Engineer: The starting design is a 126-residue nanobody against a FeoA family protein from Nostocales. How does it sit on the target?

Target: MFTPFSFTGCSLELLKPGEKGIIISCKTQDESIRKKLISMGITTGNSIILEQQFPSLIVKFNNISMTIDRQTARAIYVRVVDG

Starting nanobody: QVQLQESGGGLVQAGGSLTLSCAVSGLTSSIKKIGWFRQAPGKEREFVAAINLSLGILYYTDSVKGRFTISRDNAKNTVFLQMNSLKPEDTAVYYCAAGERIHVRELSRPESWKYWGQGTQVTVSS

The two are predicted to dock like this:
Amino acid sequence: MFTPFSFTGCSLELLKPGEKGIIISCKTQDESIRKKLISMGITTGNSIILEQQFPSLIVKFNNISMTIDRQTARAIYVRVVDG
Amino acid sequence: QVQLQESGGGLVQAGGSLTLSCAVSGLTSSIKKIGWFRQAPGKEREFVAAINLSLGILYYTDSVKGRFTISRDNAKNTVFLQMNSLKPEDTAVYYCAAGERIHVRELSRPESWKYWGQGTQVTVSS
């Protein structure tokens, strides 16, 4: 599985547990997902860590761990940062 | 108007479990979050966990992640904090709080929370 070369990053959903990324874009046509992104404070330029893939996605953002559904995570694109 | 009343505190041995309840009355549509803070003697009030009332997103501080679970009953009158694997460091007065705005960067700031309960003591013995 790979991120297309034309993109500078990958979907947050595809990170491995413990990986950190810098948010480069959020892409969605779904208003409910847009509201979740706003409520979570997800903005470009900030870092985010994927903490758990299963049974559900958990991310760490601004030193707060939060639950995130897979549809919302797919909308977030990150550049993975080397640990 | 909005009133919060904690219960379920007590004395428990390290490694034990306890469930706190927050009875909520007078909720208005302006309330966006309900959560828990704690304050140990000589320390500042510390964010523990919160729930986004409209979207159901759950938030946790690092020190309780994996051990504590925040939840809400189907009637939406009670918010719970399930505390497992308790440590002496969890000893504190636990406060239920409610706020009108939800911004992740401000969750840990007590001043972003408008309504507070009176607190319930949790003591974890070694």
């Amino acid at each position: 599985m790979f991120t297309p070369f034309s993109f500078t990053g990958c979907s947050l959903e595809l990170l491995k547990p413990g990986e950190k990324g810098i948010i480069i874009s959020c892409k969605t046509q779904d208003e409910s997902i847009r509201k979740k992104l706003i409520s979570m404070g997800i903005t470009t330029g900030n870092s985010i860590i994927l903490e758990q893939q299963f049974p559900s996605l958990i991310v760490k953002f601004n030193n707060i761990s939060m639950t995130i559904d897979r549809q919302t995570a797919r909308a977030i694109y990150v550049r993975v940062v080397d640990g | 108007q909005v009133q919060l009343q904690e219960s379920g505190g007590g004395l428990v041995q390290a490694g034990g479990s306890l469930t706190l309840s927050c009875a909520v009355s007078g909720l208005t549509s302006s309330i966006k979050k309900i959560g828990w803070f704690r304050q140990a003697p000589g320390k500042e009030r510390e964010f523990v966990a919160a729930i986004n009332l409209s979207l159901g997103i759950l938030y946790y501080t690092d020190s309780v992640k994996g051990r504590f679970t925040i939840s809400r009953d189907n009637a939406k009158n009670t918010v719970f904090l399930q505390m497992n694997s308790l440590k002496p460091e969890d000893t504190a007065v636990y406060y239920c709080a409610a706020g009108e705005r939800i911004h992740v960067r401000e969750l840990s700031r007590p001043e972003s929370w408008k309504y507070w309960g009176q607190g319930t003591q949790v003591t974890v013995s070694s």

Analyst: The model finds no settled position for it. Every structure and outcome here is computed, and none is measured. Residues are numbered sequentially along each chain, without an antibody numbering scheme.

Engineer: The first candidate is Ile57→Phe, in the nanobody's CDR2. With no settled position, the isoleucine has no known partner.

Analyst: Predicted binding is weaker. The complex remains uncertain, so there are no contacts to explain why.

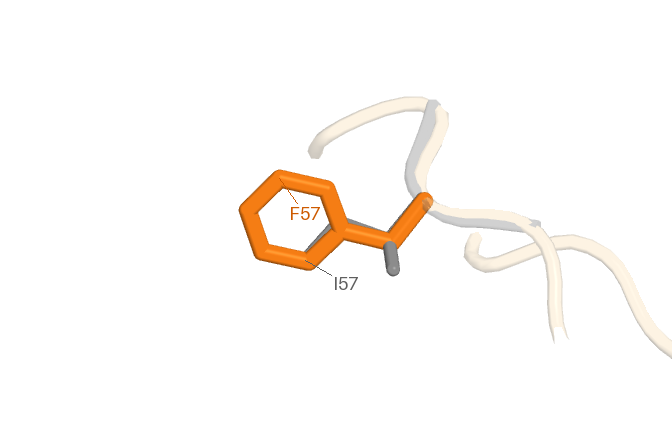
Ile57→Phe, with no target residue near enough to draw; close-ups show old side chains in gray, new ones in orange and target residues in blue. Each close-up shows one of several predicted models, with close polar atoms joined by dashes; the description keeps to bonds found in a majority of the models.

Engineer: What about Leu55→Ser, at another CDR2 position with no assigned contact?

Analyst: That candidate is less likely to bind, by the model. It too has no reliable placement, and the starting design remains the reference.

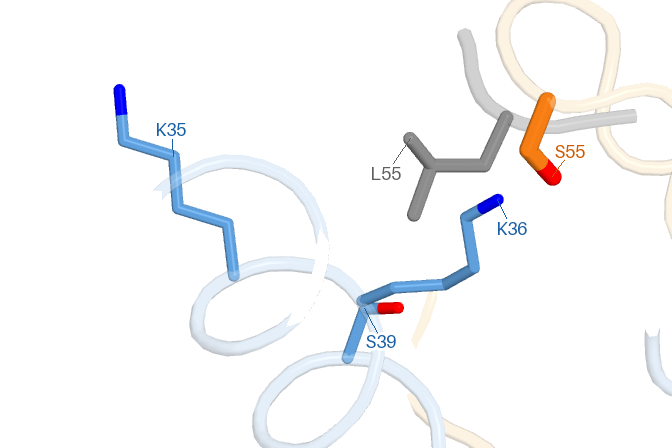
Leu55→Ser, with target Lys35, Lys36 and Ser39.

Engineer: Take Leu55→Ser/Leu58→Met/Ile102→Val/Ser112→Gly, spread over CDR2 and CDR3, again with no known partners.

Analyst: The set is predicted to impair binding. No clear interface emerges, and I can't assign the loss to any one substitution.

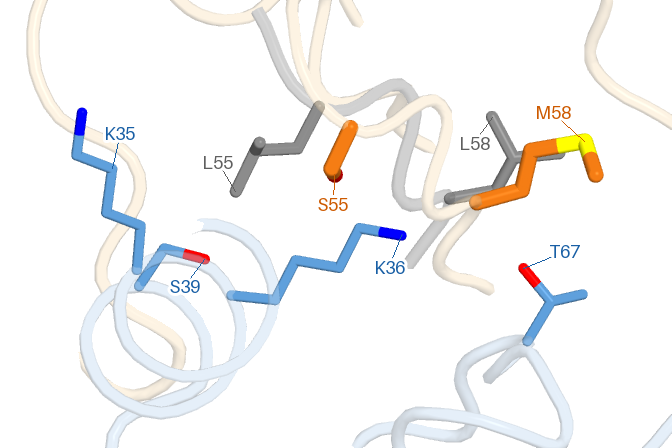
Leu58→Met and Leu55→Ser, with target Lys35, Lys36, Ser39 and Thr67.

Engineer: And Ile57→Phe/Tyr59→Phe, both in CDR2 of that still unplaced nanobody?

Analyst: Predicted binding is much stronger, and this becomes the reference. A definite complex appears. Phe57 rests against the target's Met40, Met66, Ile68 and Thr72, while Phe59 meets Met40, Ile64 and Met66. That is a largely hydrophobic patch spanning helix and strand, which suits nonpolar rings. Phe57 alone falls short, so removing the hydroxyl at 59 matters here, perhaps because it is costly to bury. Phe59 is untested alone, so both rings may be needed.

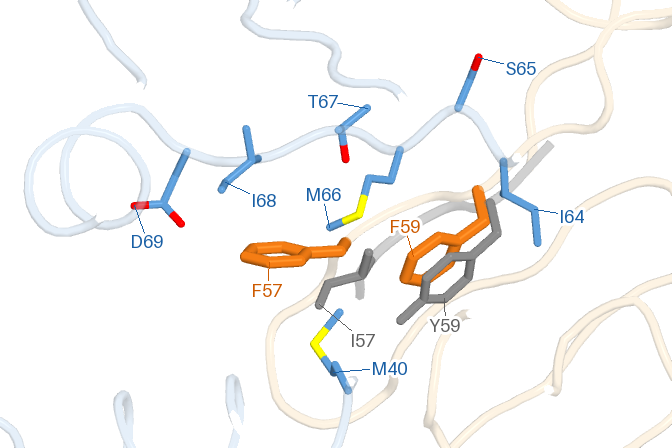
Ile57→Phe/Tyr59→Phe, with target Met40, Ile64, Met66 and Ile68 among the residues drawn.

Engineer: In CDR3, Ile102 lies against Ser39 and Met40 of the target's helix. What does Ile102→Thr do?

Analyst: It is predicted to improve binding, and it joins the reference. Thr102 hydrogen-bonds to both the backbone and the side chain of Ser39. Threonine keeps isoleucine's branched shape but adds a hydroxyl, which probably suits this polar spot better.

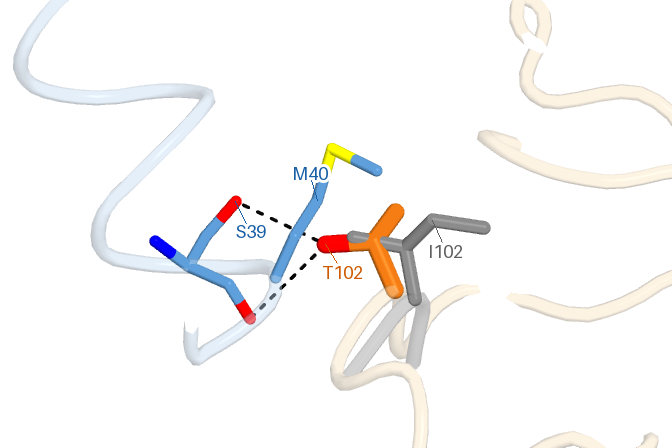
Ile102→Thr, with target Ser39 and Met40.

Engineer: The binder's Leu58 touches Thr67 on a target strand and hydrogen-bonds to it through the main chain. How does Leu58→Tyr fare?

Analyst: Much less likely to bind, by the model. Tyr58 keeps the same contacts with Thr67, but the binder's Thr102 loses its bond to the backbone of target Ser39. The long ring may shift how the nanobody sits, though the local contacts don't explain so large a drop.

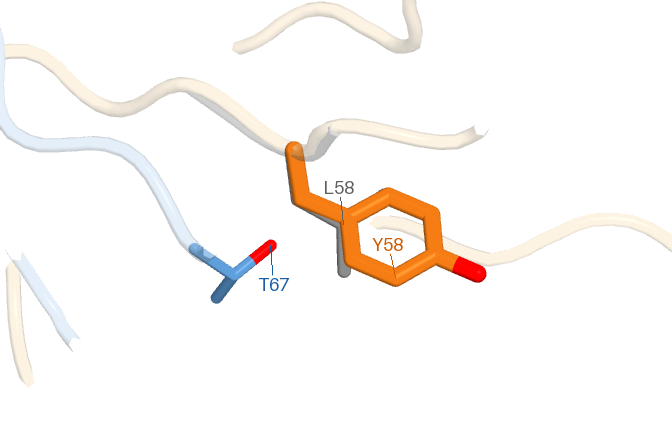
Leu58→Tyr, with target Thr67.

Engineer: Consider Leu55→Asp/Phe59→Tyr/Val104→Ile/Leu107→Thr. Leu55 touches target Lys36, Phe59 sits on the hydrophobic patch, and Leu107 touches Ile64. Val104 pairs backbones with Met40 and nestles among Met40, Phe61 and Ile64.

Analyst: Together they are predicted to be very harmful. Asp55 forms a salt bridge with Lys36, and Ile104 additionally reaches target Ile42 and Met66. However, Tyr59 no longer touches Met40, and Thr107 has no lasting partner. Polar groups beside the patch may cost more than the added contacts return, or Ile104 may crowd its site. This candidate can't separate those effects.

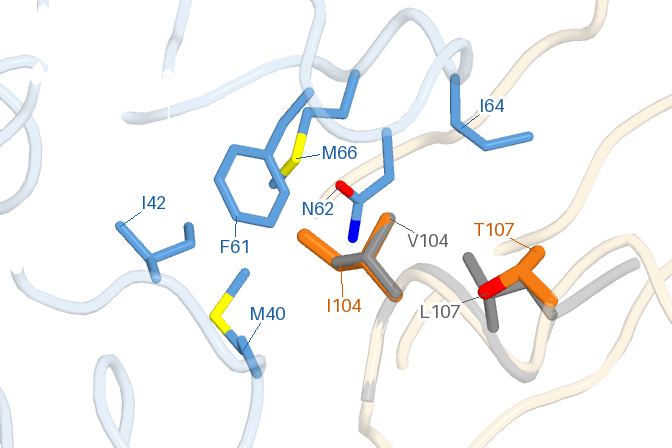
Val104→Ile and Leu107→Thr, with target Met40, Ile42, Phe61, Asn62, Ile64 and Met66.

Engineer: Now Thr102→Ile/Arg105→Gln. Thr102 has its hydrogen bonds to target Ser39, while Arg105 only grazes Asn62 in a target loop.

Analyst: Predicted binding is far weaker. Gln105 lies against Asn62, but Ile102 touches only Met40, and the binder's His103 loses its backbone bond to Ser39. Releasing Ser39 is a likely cause, consistent with the earlier comparison at 102, though the substitution at 105 may contribute.

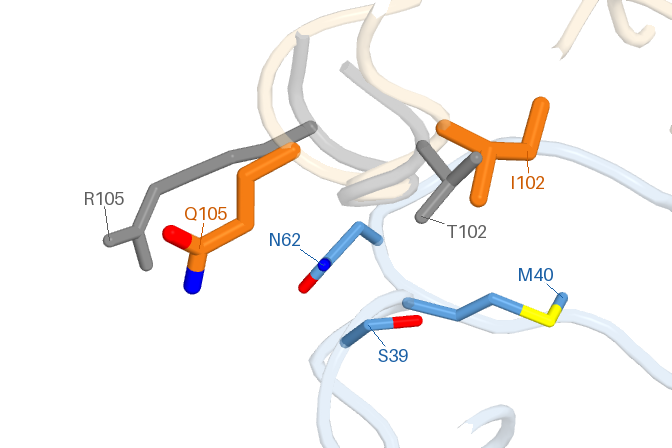
Thr102→Ile/Arg105→Gln, with target Ser39, Met40 and Asn62.

Engineer: What of Leu58→Trp/Arg105→Thr, replacing the partner of target Thr67 and the light contact with Asn62?

Analyst: This pair is predicted to impair binding severely, and the model can no longer place the nanobody reliably. Given the tyrosine result, bulk at 58 is a plausible cause, but Thr105 could share the blame.

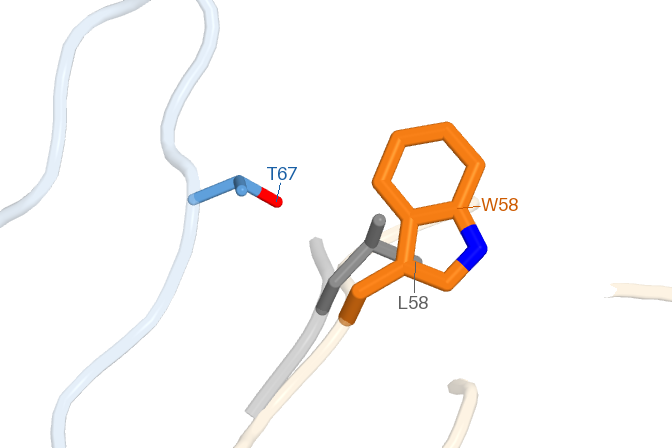
Leu58→Trp, with target Thr67.

Engineer: Ser112 in CDR3 has no persistent contact with the target. What happens with Ser112→Gly?

Analyst: Predicted binding is essentially unchanged. Glycine makes no lasting contact either, so this side chain seems to matter little. The reference keeps serine.

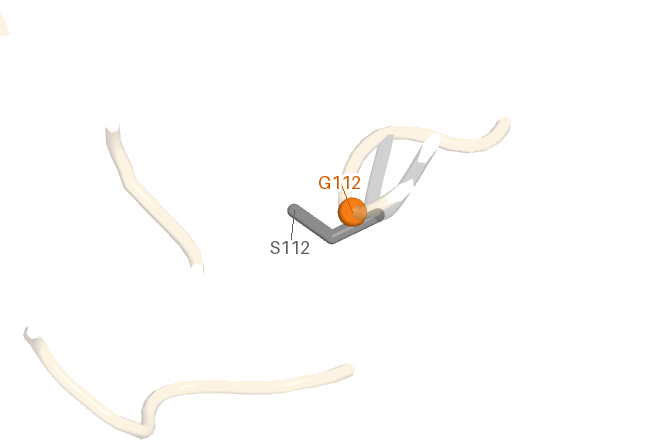
Ser112→Gly, with no target residue near enough to draw.

Engineer: And Leu58→Met on its own, where leucine lies along target Thr67?

Analyst: It is predicted to be harmless, with no clear gain, so leucine stays. Met58 preserves the packing and main-chain bonds with Thr67. A flexible side chain of similar size apparently fits just as well.

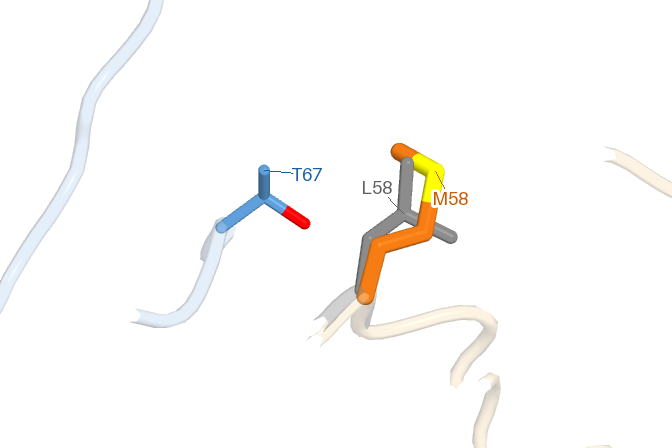
Leu58→Met, with target Thr67.

Engineer: Here is Leu55→Ser/Leu58→His/Arg101→Asn/His103→Arg. Leu55 touches target Lys36, Leu58 pairs with Thr67, and Arg101 has no regular partner. His103 bonds backbone to backbone with Ser39 and touches Met40 and Gly41.

Analyst: This candidate is more likely to bind, by the model, and all four substitutions enter the reference. Ser55 still touches Lys36, His58 keeps the Thr67 contacts, and Asn101 remains unengaged. Arg103 retains the Ser39 bond and Met40 contact, without Gly41. Some packing disappears elsewhere, including that of binder Phe59 on Met40, so the contacts don't explain the gain, and no single substitution earns the credit. It does show that a compact ring can be accommodated at 58.

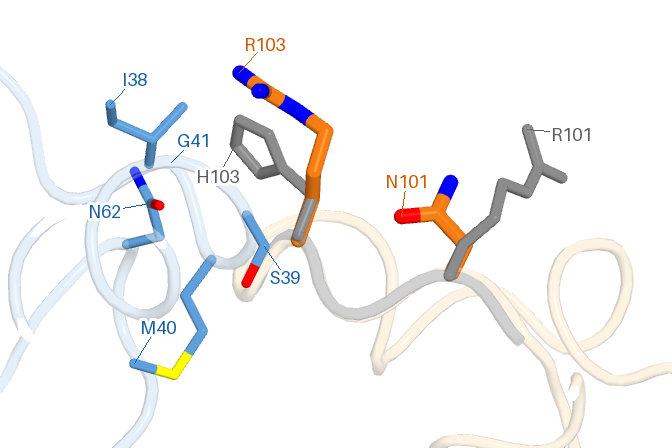
His103→Arg and Arg101→Asn, with target Ile38, Ser39, Met40, Gly41 and Asn62.

Engineer: In that reference, Thr102 bonds to the backbone of target Ser39, and Arg105 rests against Asn62. How about Thr102→Ile/Arg105→Asn?

Analyst: Predicted binding is much weaker. Asn105 still meets Asn62, and Ile102 touches Ser39 and Met40, but its side chain cannot form a hydrogen bond. That again suggests the hydroxyl matters, although arginine is removed at the same time.

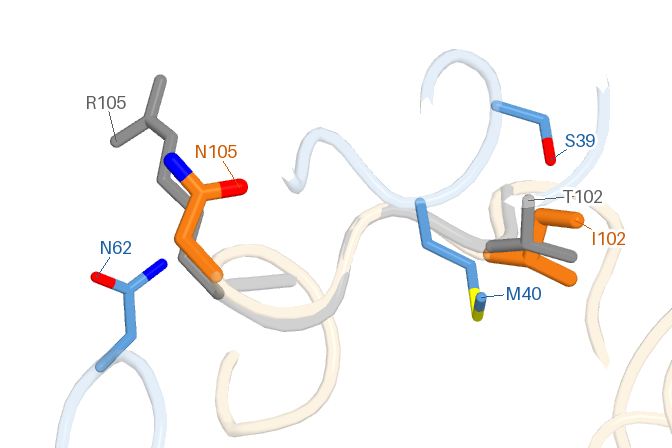
Thr102→Ile/Arg105→Asn, with target Ser39, Met40 and Asn62.

Engineer: Take Phe57→Ile/Arg103→Met/Val104→Pro/Arg105→Val. Phe57 covers target Met40, Met66, Ile68, Asp69 and Thr72. Residues 103 and 104 pair with the backbone of Ser39 and Met40, and Arg105 touches Asn62.

Analyst: The model makes this far less likely to bind, and no dependable complex remains. Isoleucine lacks the ring's broad surface, while proline has no backbone NH to donate and restricts the loop's shape. Either could be damaging, but four simultaneous substitutions leave the cause open.

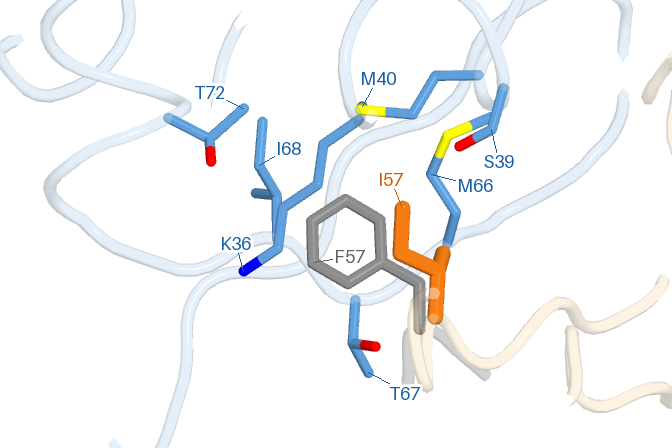
Phe57→Ile, with target Met40, Met66, Ile68 and Thr72 among the residues drawn.

Engineer: What about just Val104→Ala? The valine sits among target Met40, Phe61 and Ile64, with its backbone bonded to Met40.

Analyst: That is predicted to be very harmful, leaving the nanobody without a settled position. Alanine can make the same backbone bond, so the loss points to the side chain. Valine's two methyl groups probably fill a hydrophobic hollow and help anchor CDR3.

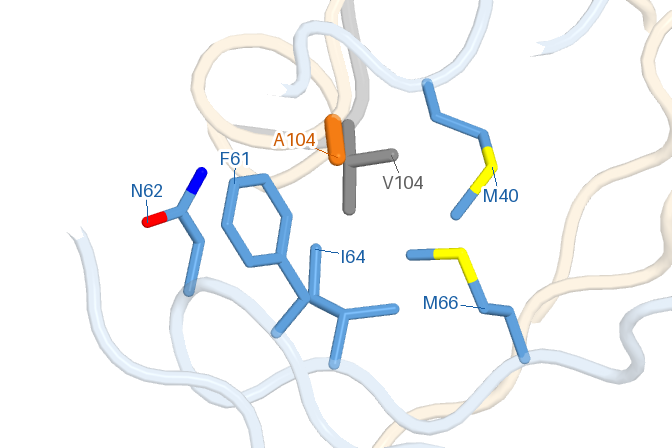
Val104→Ala, with target Met40, Phe61, Asn62, Ile64 and Met66.

Engineer: Then Asn52→His/Ser55→Asp/Phe57→Lys/Leu107→Tyr. Asn52 brushes target Met40, Ser55 touches Lys36, Phe57 covers the patch, and Leu107 meets Ile64.

Analyst: Predicted binding falls sharply, and the placement becomes uncertain. Lysine at 57 would put a charge on a largely nonpolar surface, which is a reasonable suspect, though the other three substitutions may also hurt.

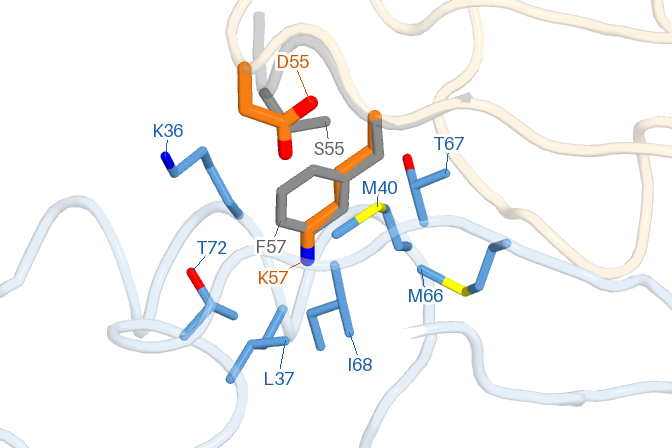
Phe57→Lys and Ser55→Asp, with target Lys36, Met40, Met66 and Ile68 among the residues drawn.

Engineer: How does Ser55→Asp/Phe57→Leu compare, starting from the same contacts with target Lys36 and the patch?

Analyst: It is predicted to impair binding greatly, although a defined complex survives. Asp55 touches Lys36 without a salt bridge. Leu57 reaches only Met40, and binder Leu107 comes away from Ile64. Leucine seems too small to span the patch, but aspartate is not cleared, since every candidate carrying it fares badly.

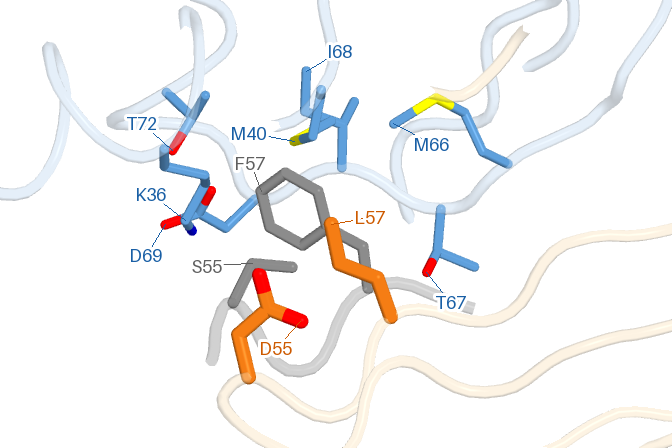
Ser55→Asp/Phe57→Leu, with target Lys36, Met40, Met66, Ile68 and Thr72 among the residues drawn.

Engineer: And Phe57→Tyr/Phe59→Arg/Val104→Leu/Leu107→Pro? These residues currently share the target's hydrophobic surface: Phe57 around Met66 and Ile68, Phe59 on Ile64 and Met66, Val104 by Phe61, and Leu107 on Ile64.

Analyst: The candidate is much less likely to bind, by the model, and has no reliable placement. Adding a hydroxyl and a charge while reshaping two CDR3 contacts plausibly spoils the fit, but the individual effects are unknown.

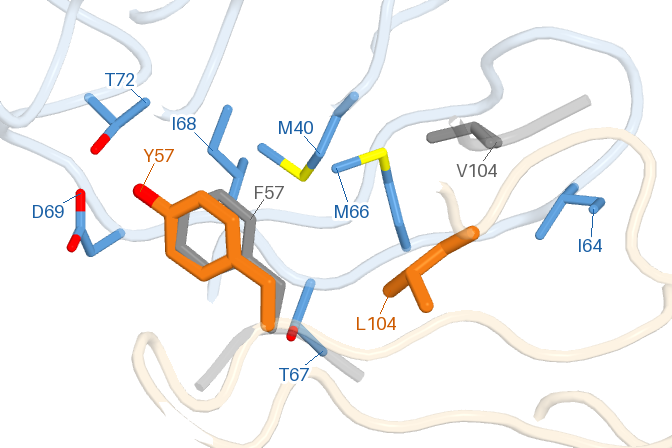
Phe57→Tyr and Val104→Leu, with target Met40, Ile64, Met66 and Ile68 among the residues drawn.

Engineer: Which design is best overall?

Analyst: The one carrying Leu55→Ser/Ile57→Phe/Leu58→His/Tyr59→Phe/Arg101→Asn/Ile102→Thr/His103→Arg. Its predicted binding is far stronger than the starting design's, and the model is confident of its interface.

Its sequence: QVQLQESGGGLVQAGGSLTLSCAVSGLTSSIKKIGWFRQAPGKEREFVAAINLSSGFHFYTDSVKGRFTISRDNAKNTVFLQMNSLKPEDTAVYYCAAGENTRVRELSRPESWKYWGQGTQVTVSS

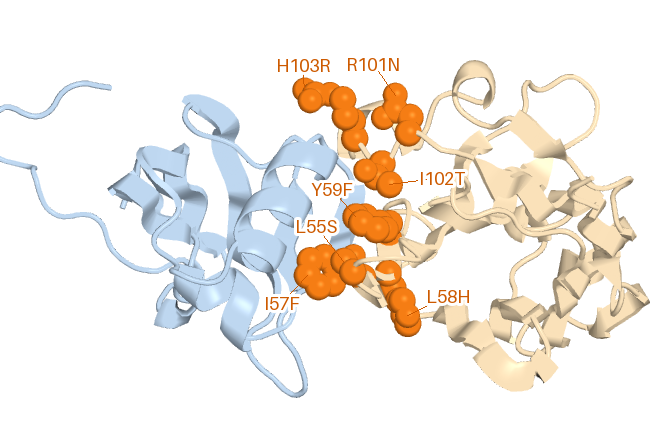
The whole final complex, with the target pale blue, the binder pale orange and side chains that differ from the start as orange spheres.

Engineer: So what does this target want from a binder?

Analyst: The predictions favor nonpolar cover for the target's Met40, Phe61, Ile64, Met66 and Ile68. The binder supplies it with phenylalanines at 57 and 59 and valine at 104, supported by Leu107 and framework Phe47 on Ile64.

Hydrogen bonds flank that core. Binder residues 58 and 60 pair with the target strand at Thr67 and Ser65, while 103 and 104 pair with the helix at Ser39 and Met40. Position 102 favors threonine, whose hydroxyl can engage Ser39. Position 58 accepts leucine, methionine or, in the combination tried, histidine. Framework Asp62 and Lys65 form salt bridges with target Lys60 and Glu51 respectively, though each also lies near a like charge and neither is varied.

The clearest things to avoid, by the model, are alanine at 104 and tyrosine at 58. Combined substitutions also argue, less firmly, against tryptophan at 58, smaller or more polar residues at 57, polar groups at 59, aspartate at 55, and replacing Val104, Arg105 or Leu107.